Biochemist: A lone histidine sits on a strand at this site, in a surface otherwise made largely of loops. The target is a DUF4440 domain-containing protein from Actinomycetes: MTDDVAEVLQLEKRRLRALVERDMSVADRIHAADYELISPGGRTHTKDAYLADVASKRLEYLVFEPTTPIAVRESAGLIVLRYAARIRLSIGVADEVEFRAWHTDHYEKRDGEWVVVWSQATQISDPNP

The starting design is a helical minibinder of 63 residues: SVERMIEILRRADPEKAADFFFYFLFEDGDEYDAFSPEEKERVRRAAREFERRVREARRERRR

Structure prediction before any mutation:
Amino acid sequence: MTDDVAEVLQLEKRRLRALVERDMSVADRIHAADYELISPGGRTHTKDAYLADVASKRLEYLVFEPTTPIAVRESAGLIVLRYAARIRLSIGVADEVEFRAWHTDHYEKRDGEWVVVWSQATQISDPNP
Amino acid sequence: SVERMIEILRRADPEKAADFFFYFLFEDGDEYDAFSPEEKERVRRAAREFERRVREARRERRR
Repeated sequence: MTDDVAEVLQLEKRRLRALVERDMSVADRIHAADYELISPGGRTHTKDAYLADVASKRLEYLVFEPTTPIAVRESAGLIVLRYAARIRLSIGVADEVEFRAWHTDHYEKRDGEWVVVWSQATQISDPNP
Repeated sequence: SVERMIEILRRADPEKAADFFFYFLFEDGDEYDAFSPEEKERVRRAAREFERRVREARRERRR
């Protein structure tokens, strides 16, 4: 495991904790200005829209937890993580929705710092993935 | 409208619940947030019924 991979794995842990705890200064630092989320419904969401929803609790993460080891792919300046996660959230209309999803996160090194540039989530329908 | 949202929830596919709730958040969330408490409760009642259908679908997959 390279020093960069170890750093990015730690950043991903911090990122998920920041989303659950609504530590928006940490979230803002880890997400690139041009970050996009591709949500399970297949739409893209900008950093500003996504983090605004988290900050306001329109999207409230109650649990966001990897349930598998985090797989890693590395190339110069790019690290890609993949894991399955258990996610429990509230979205106003629904108090507690729980699902599992494969999560892929793309980190780039920019000006000496690793930041996440894309995330994509795909819902797992099979109870034993 | 309230009626439109209730109808959407009644027709939603319980096998695609996460897809549906994320779509709802980003496409219908502003309209829902503007509803009165009584209107929100009507939509939430339909949402609880959908959540029940999701739980039923999960139990069937485990058999």

How does it sit on the target?

Structural biologist: It has no reliable placement. Every structure and binding change here is a model's prediction, not an experimental observation.

Biochemist: What do the binder edits F26P in helix 2 and R44K in helix 3 do?

Structural biologist: They are predicted to impair binding. Placement stays uncertain, so contacts offer no explanation, though proline generally disrupts helices.

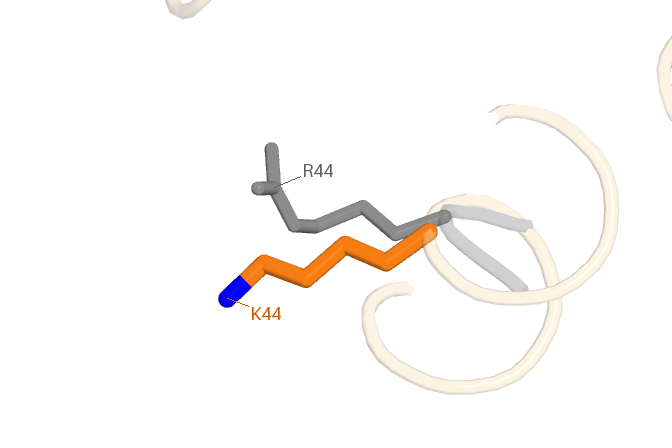
R44K, with the old binder laid onto the new pose and no target residue near enough to draw; close-ups show old side chains gray, new ones orange and target residues blue. Each close-up shows one of several predicted models, with close polar atoms joined by dashes; only those that persist from model to model count as bonds in the text.

Biochemist: And F24I with Y32L, both in helix 2?

Structural biologist: Computed binding goes down from the start. Aromatic rings give way to smaller aliphatic groups, with no dependable interface to interpret.

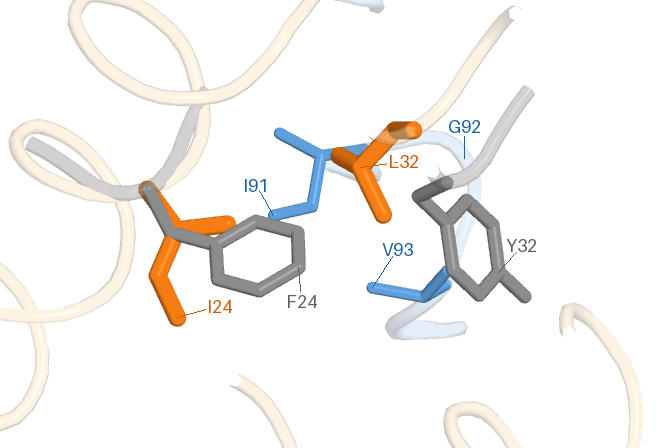
Y32L and F24I with target Ile91, Gly92 and Val93.

Biochemist: What if Y32L comes with R58E, in helix 3?

Structural biologist: The predicted effect is negative. With that charge reversed, the binder's position remains unresolved.

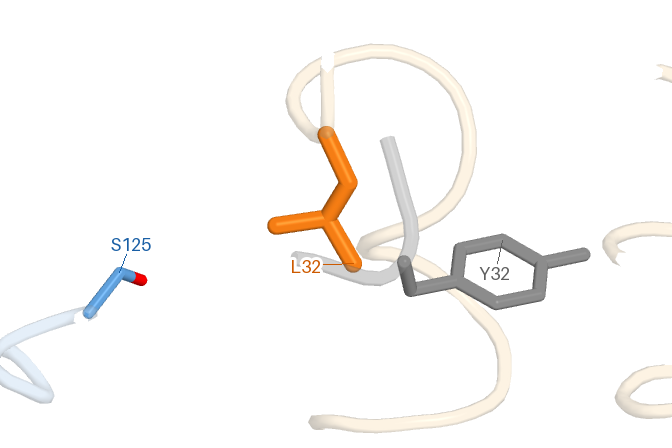
Y32L with target Ser125, the old binder laid onto the new pose.

Biochemist: How about R44K and E51F, both in helix 3?

Structural biologist: This mutant is predicted to bind more weakly. It keeps a positive charge and trades an acid for a ring, without settling on the target.

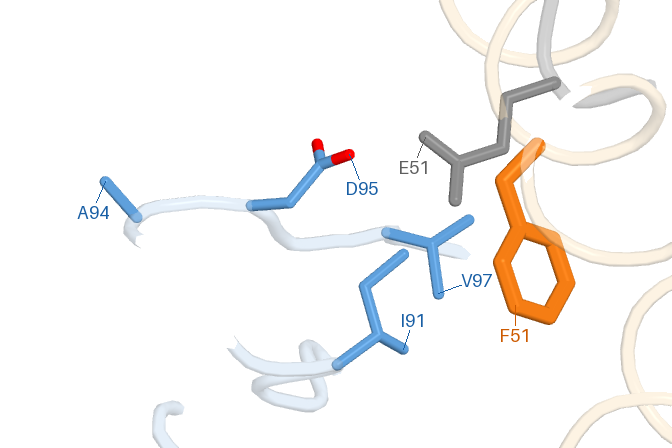
E51F with target Ile91, Ala94, Asp95 and Val97.

Biochemist: And F21N in helix 2 with R44H?

Structural biologist: Computed binding goes down. A hydrophobic ring and a positive charge are lost, but no trustworthy pose shows whether either matters. The start remains the current lead.

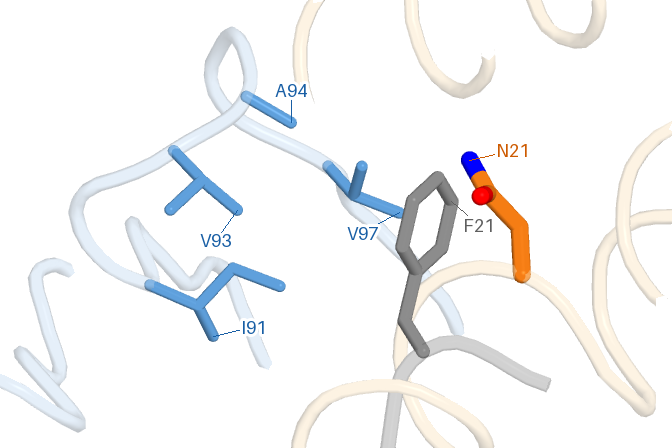
F21N with target Ile91, Val93, Ala94 and Val97.

Biochemist: What about F26E with R61A, near the end of helix 3?

Structural biologist: They are predicted to improve binding, and this mutant becomes the current lead. A defined pose appears: binder Glu26 hydrogen-bonds to target Ser39 and His45 and lies against target Arg43, while binder Ala61 meets target Pro127. A carboxylate plausibly suits that polar patch better than phenylalanine, though either edit could contribute.

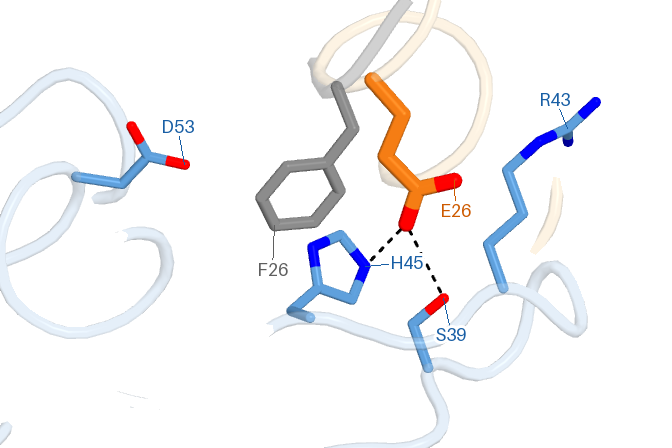
F26E with target Ser39, Arg43, His45 and Asp53.

Biochemist: From there, what do A47L and R58D in helix 3 do?

Structural biologist: Computed binding goes down sharply, and the pose becomes uncertain. In the current lead, binder Ala47 touches target Val93, and binder Arg58 touches target Glu98. Leucine may crowd the valine, and aspartate may repel the glutamate.

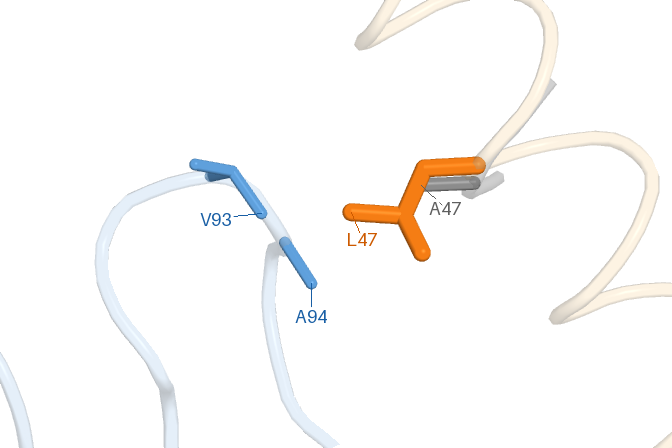
A47L with target Val93 and Ala94.

Biochemist: And A18N with E27W, in helix 2?

Structural biologist: The predicted effect is negative, with no reliable placement. Binder Ala18 normally nestles against target Pro40, Phe99 and Gln123, where asparagine may be too large. Tryptophan also cannot replace the salt bridge from binder Glu27 to target Arg43.

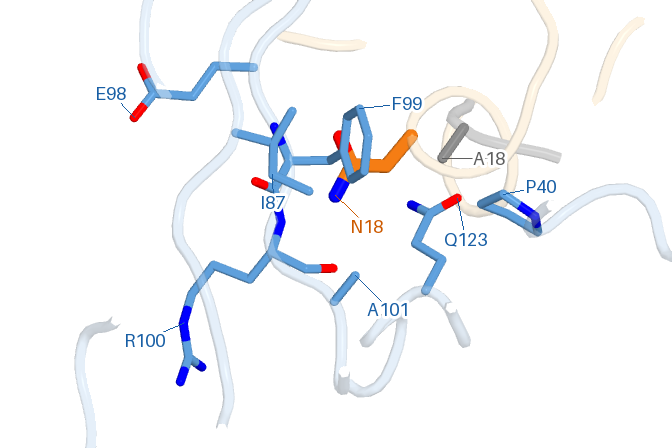
A18N, laid onto the earlier design's pose, with target Pro40, Phe99 and Gln123.

Biochemist: What about E15R in the loop before helix 2, plus F21I and D33E within that helix?

Structural biologist: This mutant is predicted to bind far more tightly and becomes the current lead. Binder Ile21 keeps the ring's contacts with target Ile91 and Val97 and exchanges target Ala94 for Leu89, perhaps fitting that hydrophobic patch better. Binder Arg15 retains a backbone hydrogen bond to target Gln123, while Glu33 gives up a salt bridge to target Arg58. New hydrogen bonds join binder Leu25's backbone to target Arg58, and binder Glu51 to target Glu96's backbone. No single edit can take the credit.

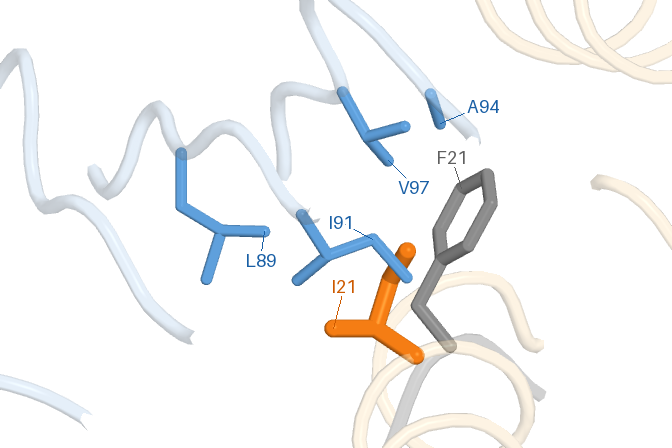
F21I with target Leu89, Ile91, Ala94 and Val97.

Biochemist: How do E33Q and R44Y fare?

Structural biologist: They are predicted to impair binding greatly. Binder position 33 has no lasting contact either way, which casts suspicion on 44. Arginine there hydrogen-bonds to target Gly92's backbone, touches target Val93 and forms a salt bridge with target Asp95. Tyrosine reaches only that aspartate, hydrogen-bonding without a complementary charge.

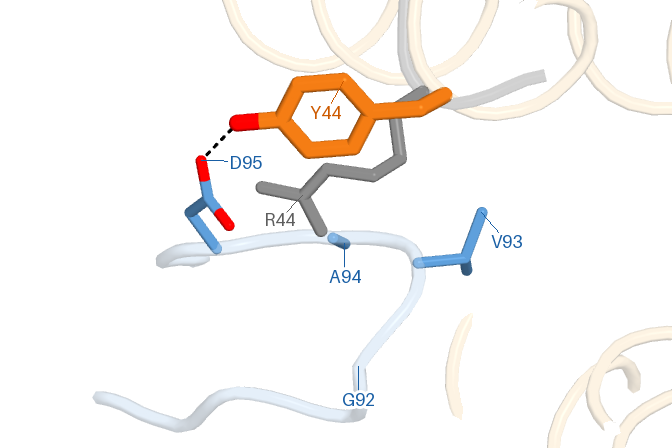
R44Y with target Gly92, Val93, Ala94 and Asp95.

Biochemist: And Y32T with R58A?

Structural biologist: The predicted effect is strongly negative, and the placement becomes doubtful. Binder Tyr32 normally rests on target Val93, and binder Arg58 pairs with target Glu98. Threonine may be too short, and alanine cannot form a salt bridge.

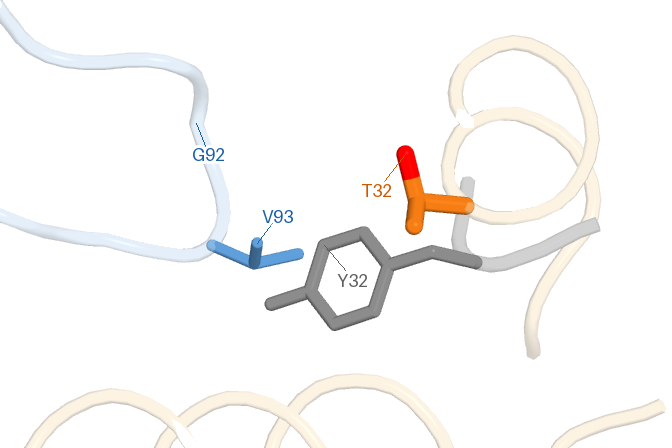
Y32T with target Gly92 and Val93.

Biochemist: What happens with G29L in helix 2 and F50Y in helix 3?

Structural biologist: Computed binding goes up, so both edits join the current lead. Binder Gly29 only grazes target Arg58, whereas leucine lies against it and generally favors a helix more. Binder position 50 makes no steady contact before or after. The added packing may explain the gain, although binder Leu25 loses target Ile91 and binder Val43 loses target Val93.

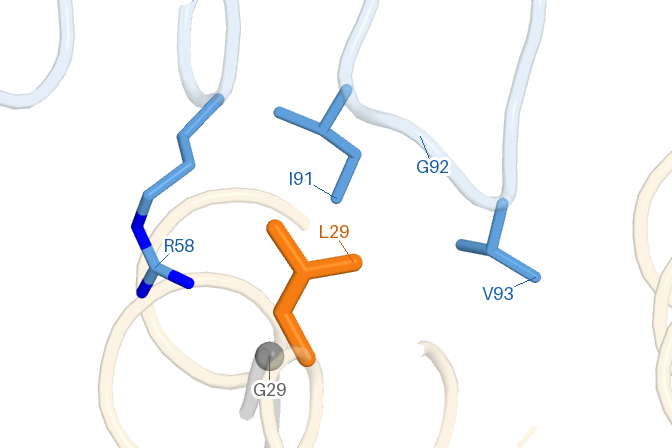
G29L with target Arg58, Ile91, Gly92 and Val93.

Biochemist: How about F22M in helix 2 with E51L?

Structural biologist: That mutant is predicted to bind much more weakly. Binder Phe22 spans target Ser39, Pro40, Leu59 and Leu89, but methionine misses the leucines. Binder Leu51 touches target Ala94 and Val97 but cannot make glutamate's hydrogen bonds to the backbone of target Asp95 and Glu96. Binder Arg58 also loses its salt bridge to target Glu98. Any of these losses could matter.

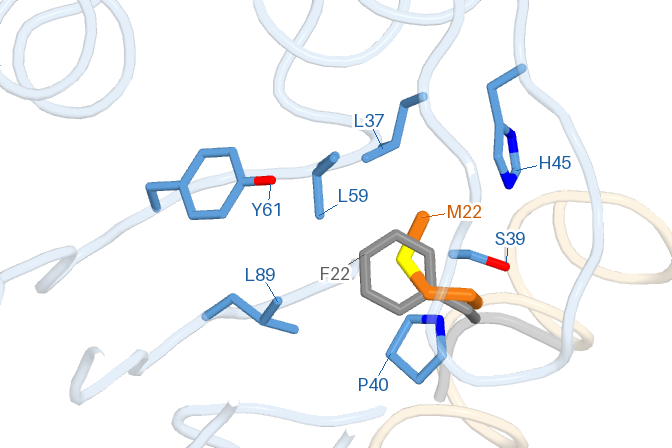
F22M with target Ser39, Pro40, Leu59 and Leu89.

Biochemist: And F22H, R44E and, at the tip of helix 3, R62K?

Structural biologist: Computed binding goes down steeply, leaving no credible pose. Histidine may be too polar for the target's leucines, and glutamate cannot donate binder Arg44's hydrogen bond to target Gly92. Binder Arg62 only brushes target Pro127, so its replacement probably matters less.

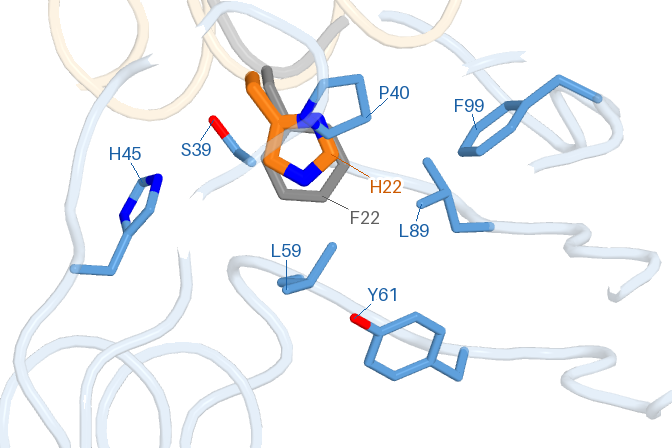
F22H with target Ser39, Pro40, Leu59 and Leu89.

Biochemist: What do A18L, D19T and F22Y do in helix 2?

Structural biologist: They are predicted to impair binding severely, which the local contacts don't explain. Binder Leu18 and Tyr22 keep their predecessors' partners, and the tyrosine adds a hydrogen bond to target Tyr61. Binder Thr19 trades contact with target Gly41 for hydrogen bonds to target Pro40 and Gln123. However, binder Leu25 and Glu51 lose their hydrogen bonds to target Arg58 and Glu96, respectively, so the extra bulk may shift the binder.

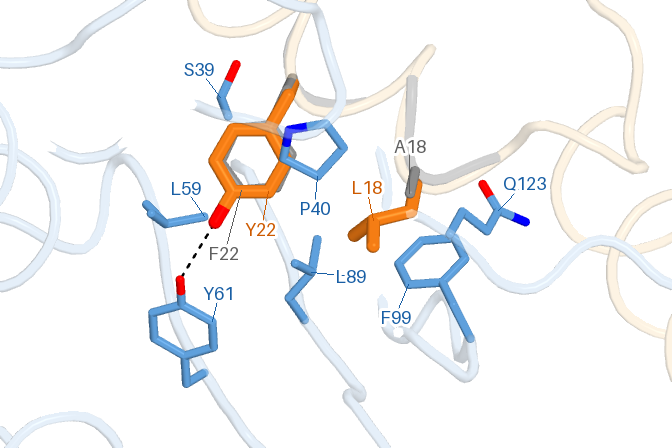
F22Y and A18L with target Pro40, Tyr61, Phe99 and Gln123.

Biochemist: And A18G with D19A?

Structural biologist: The predicted effect is positive, making this the current lead. Binder Gly18 sheds alanine's packing against target Pro40, Phe99 and Gln123 but keeps the backbone hydrogen bond to that glutamine. Binder Ala19 leaves target Gly41 and bonds to the same glutamine through its backbone, as binder Arg15 and Ala17 stop doing so. Binder Arg15, Lys16 and Leu29 gain contact with target Asp126, Gln123 and Val93, respectively, though binder Glu26 loses a salt bridge to target Arg43. Smaller residues may let the helix settle more comfortably.

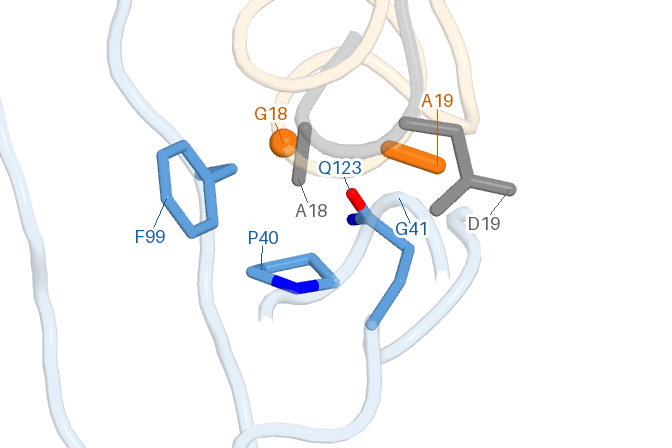
A18G and D19A with target Pro40, Gly41, Phe99 and Gln123.

Biochemist: What about D30I and Y32V, in helix 2?

Structural biologist: Computed binding goes down a long way, and the pose is no longer dependable. Isoleucine cannot keep binder Asp30's salt bridge to target Arg58, and valine may cover target Val93 less well than tyrosine. Both replacements are also beta-branched, which may strain the helix.

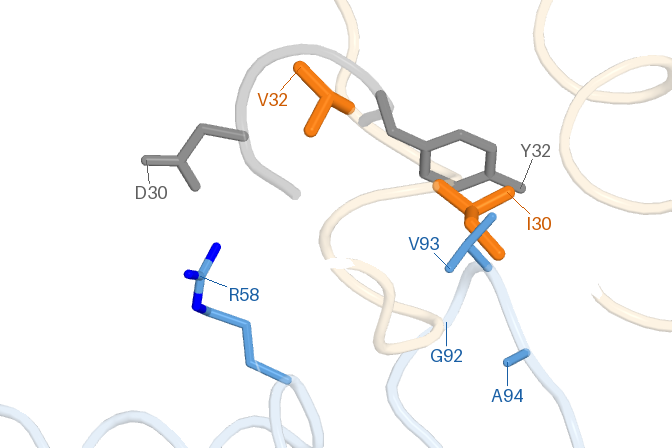
Y32V and D30I, laid onto the earlier design's pose, with target Arg58, Gly92, Val93 and Ala94.

Biochemist: How do L29V and A61G fare?

Structural biologist: This mutant is predicted to bind more weakly. Binder Leu29 reaches target Arg58, Ile91 and Val93, whereas valine just skims the arginine and isoleucine. Binder Gly61 likewise loses most of alanine's contact with target Asp126 and Pro127. Both edits seem to remove useful packing.

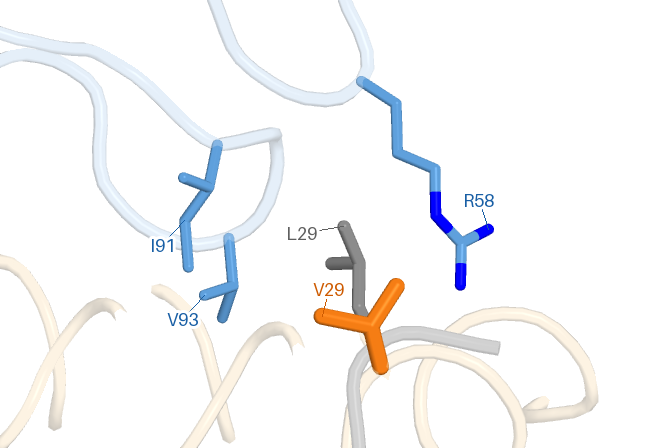
L29V with target Arg58, Ile91 and Val93.

Biochemist: And K16G in the loop, with Y32F and E51L?

Structural biologist: They are predicted to impair binding. Binder Gly16 gives up most of lysine's contact with target Gln123 and Ser125, while binder Phe32 still meets target Val93. Binder Leu51 again forfeits the hydrogen bonds to target Asp95 and Glu96. Those bonds may outweigh glutamate's repulsion from the aspartate, though no mutant isolates that edit.

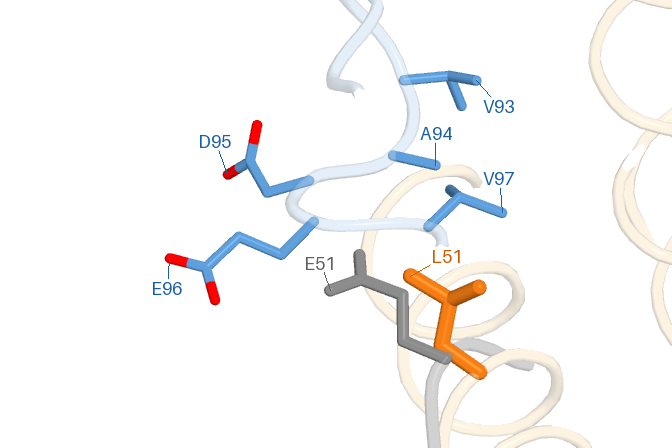
E51L with target Ala94, Asp95, Glu96 and Val97.

Biochemist: Which design comes out best overall?

Structural biologist: The one carrying E15R, A18G, D19A, F21I, F26E, G29L, D33E, F50Y and R61A. It is predicted to bind far more tightly than the start, with a confidently modelled interface: SVERMIEILRRADPRKAGAFIFYFLEEDLDEYEAFSPEEKERVRRAAREYERRVREARREARR

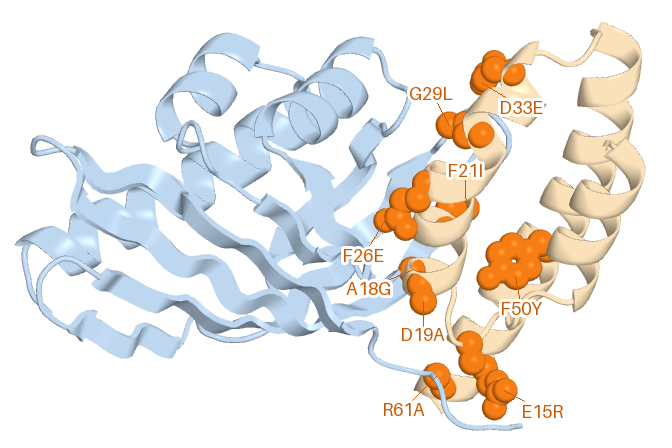
The final complex, with the target pale blue, the binder pale orange and side chains that differ from the start as orange spheres.

Biochemist: So what does this target want from a binder?

Structural biologist: The predictions favor a hydrophobic face on helix 2. Binder Ile21 and Phe22 cover target Pro40, Leu59, Leu89 and Val97, while binder Phe24, Leu29 and Tyr32, with Ala47 from helix 3, gather around the target loop bearing Ile91 and Val93. Very small residues suit binder positions 18 and 19, whose backbone meets target Gln123.

Around that face, they favor matched polar groups: binder Glu26 for target Ser39 and His45, acids at binder 27 and 30 for target Arg43 and Arg58, arginines at binder 44 and 58 for target Asp95 and Glu98, and binder Glu51 for the target's loop backbone.

Because the edits come in groups, each preference is an inference. With that caution, the predictions argue against bulk at binder 18 or 47, replacing the binder's Phe22, shortening its side chains at 29 or 32, and removing its charged groups at 44, 51 or 58.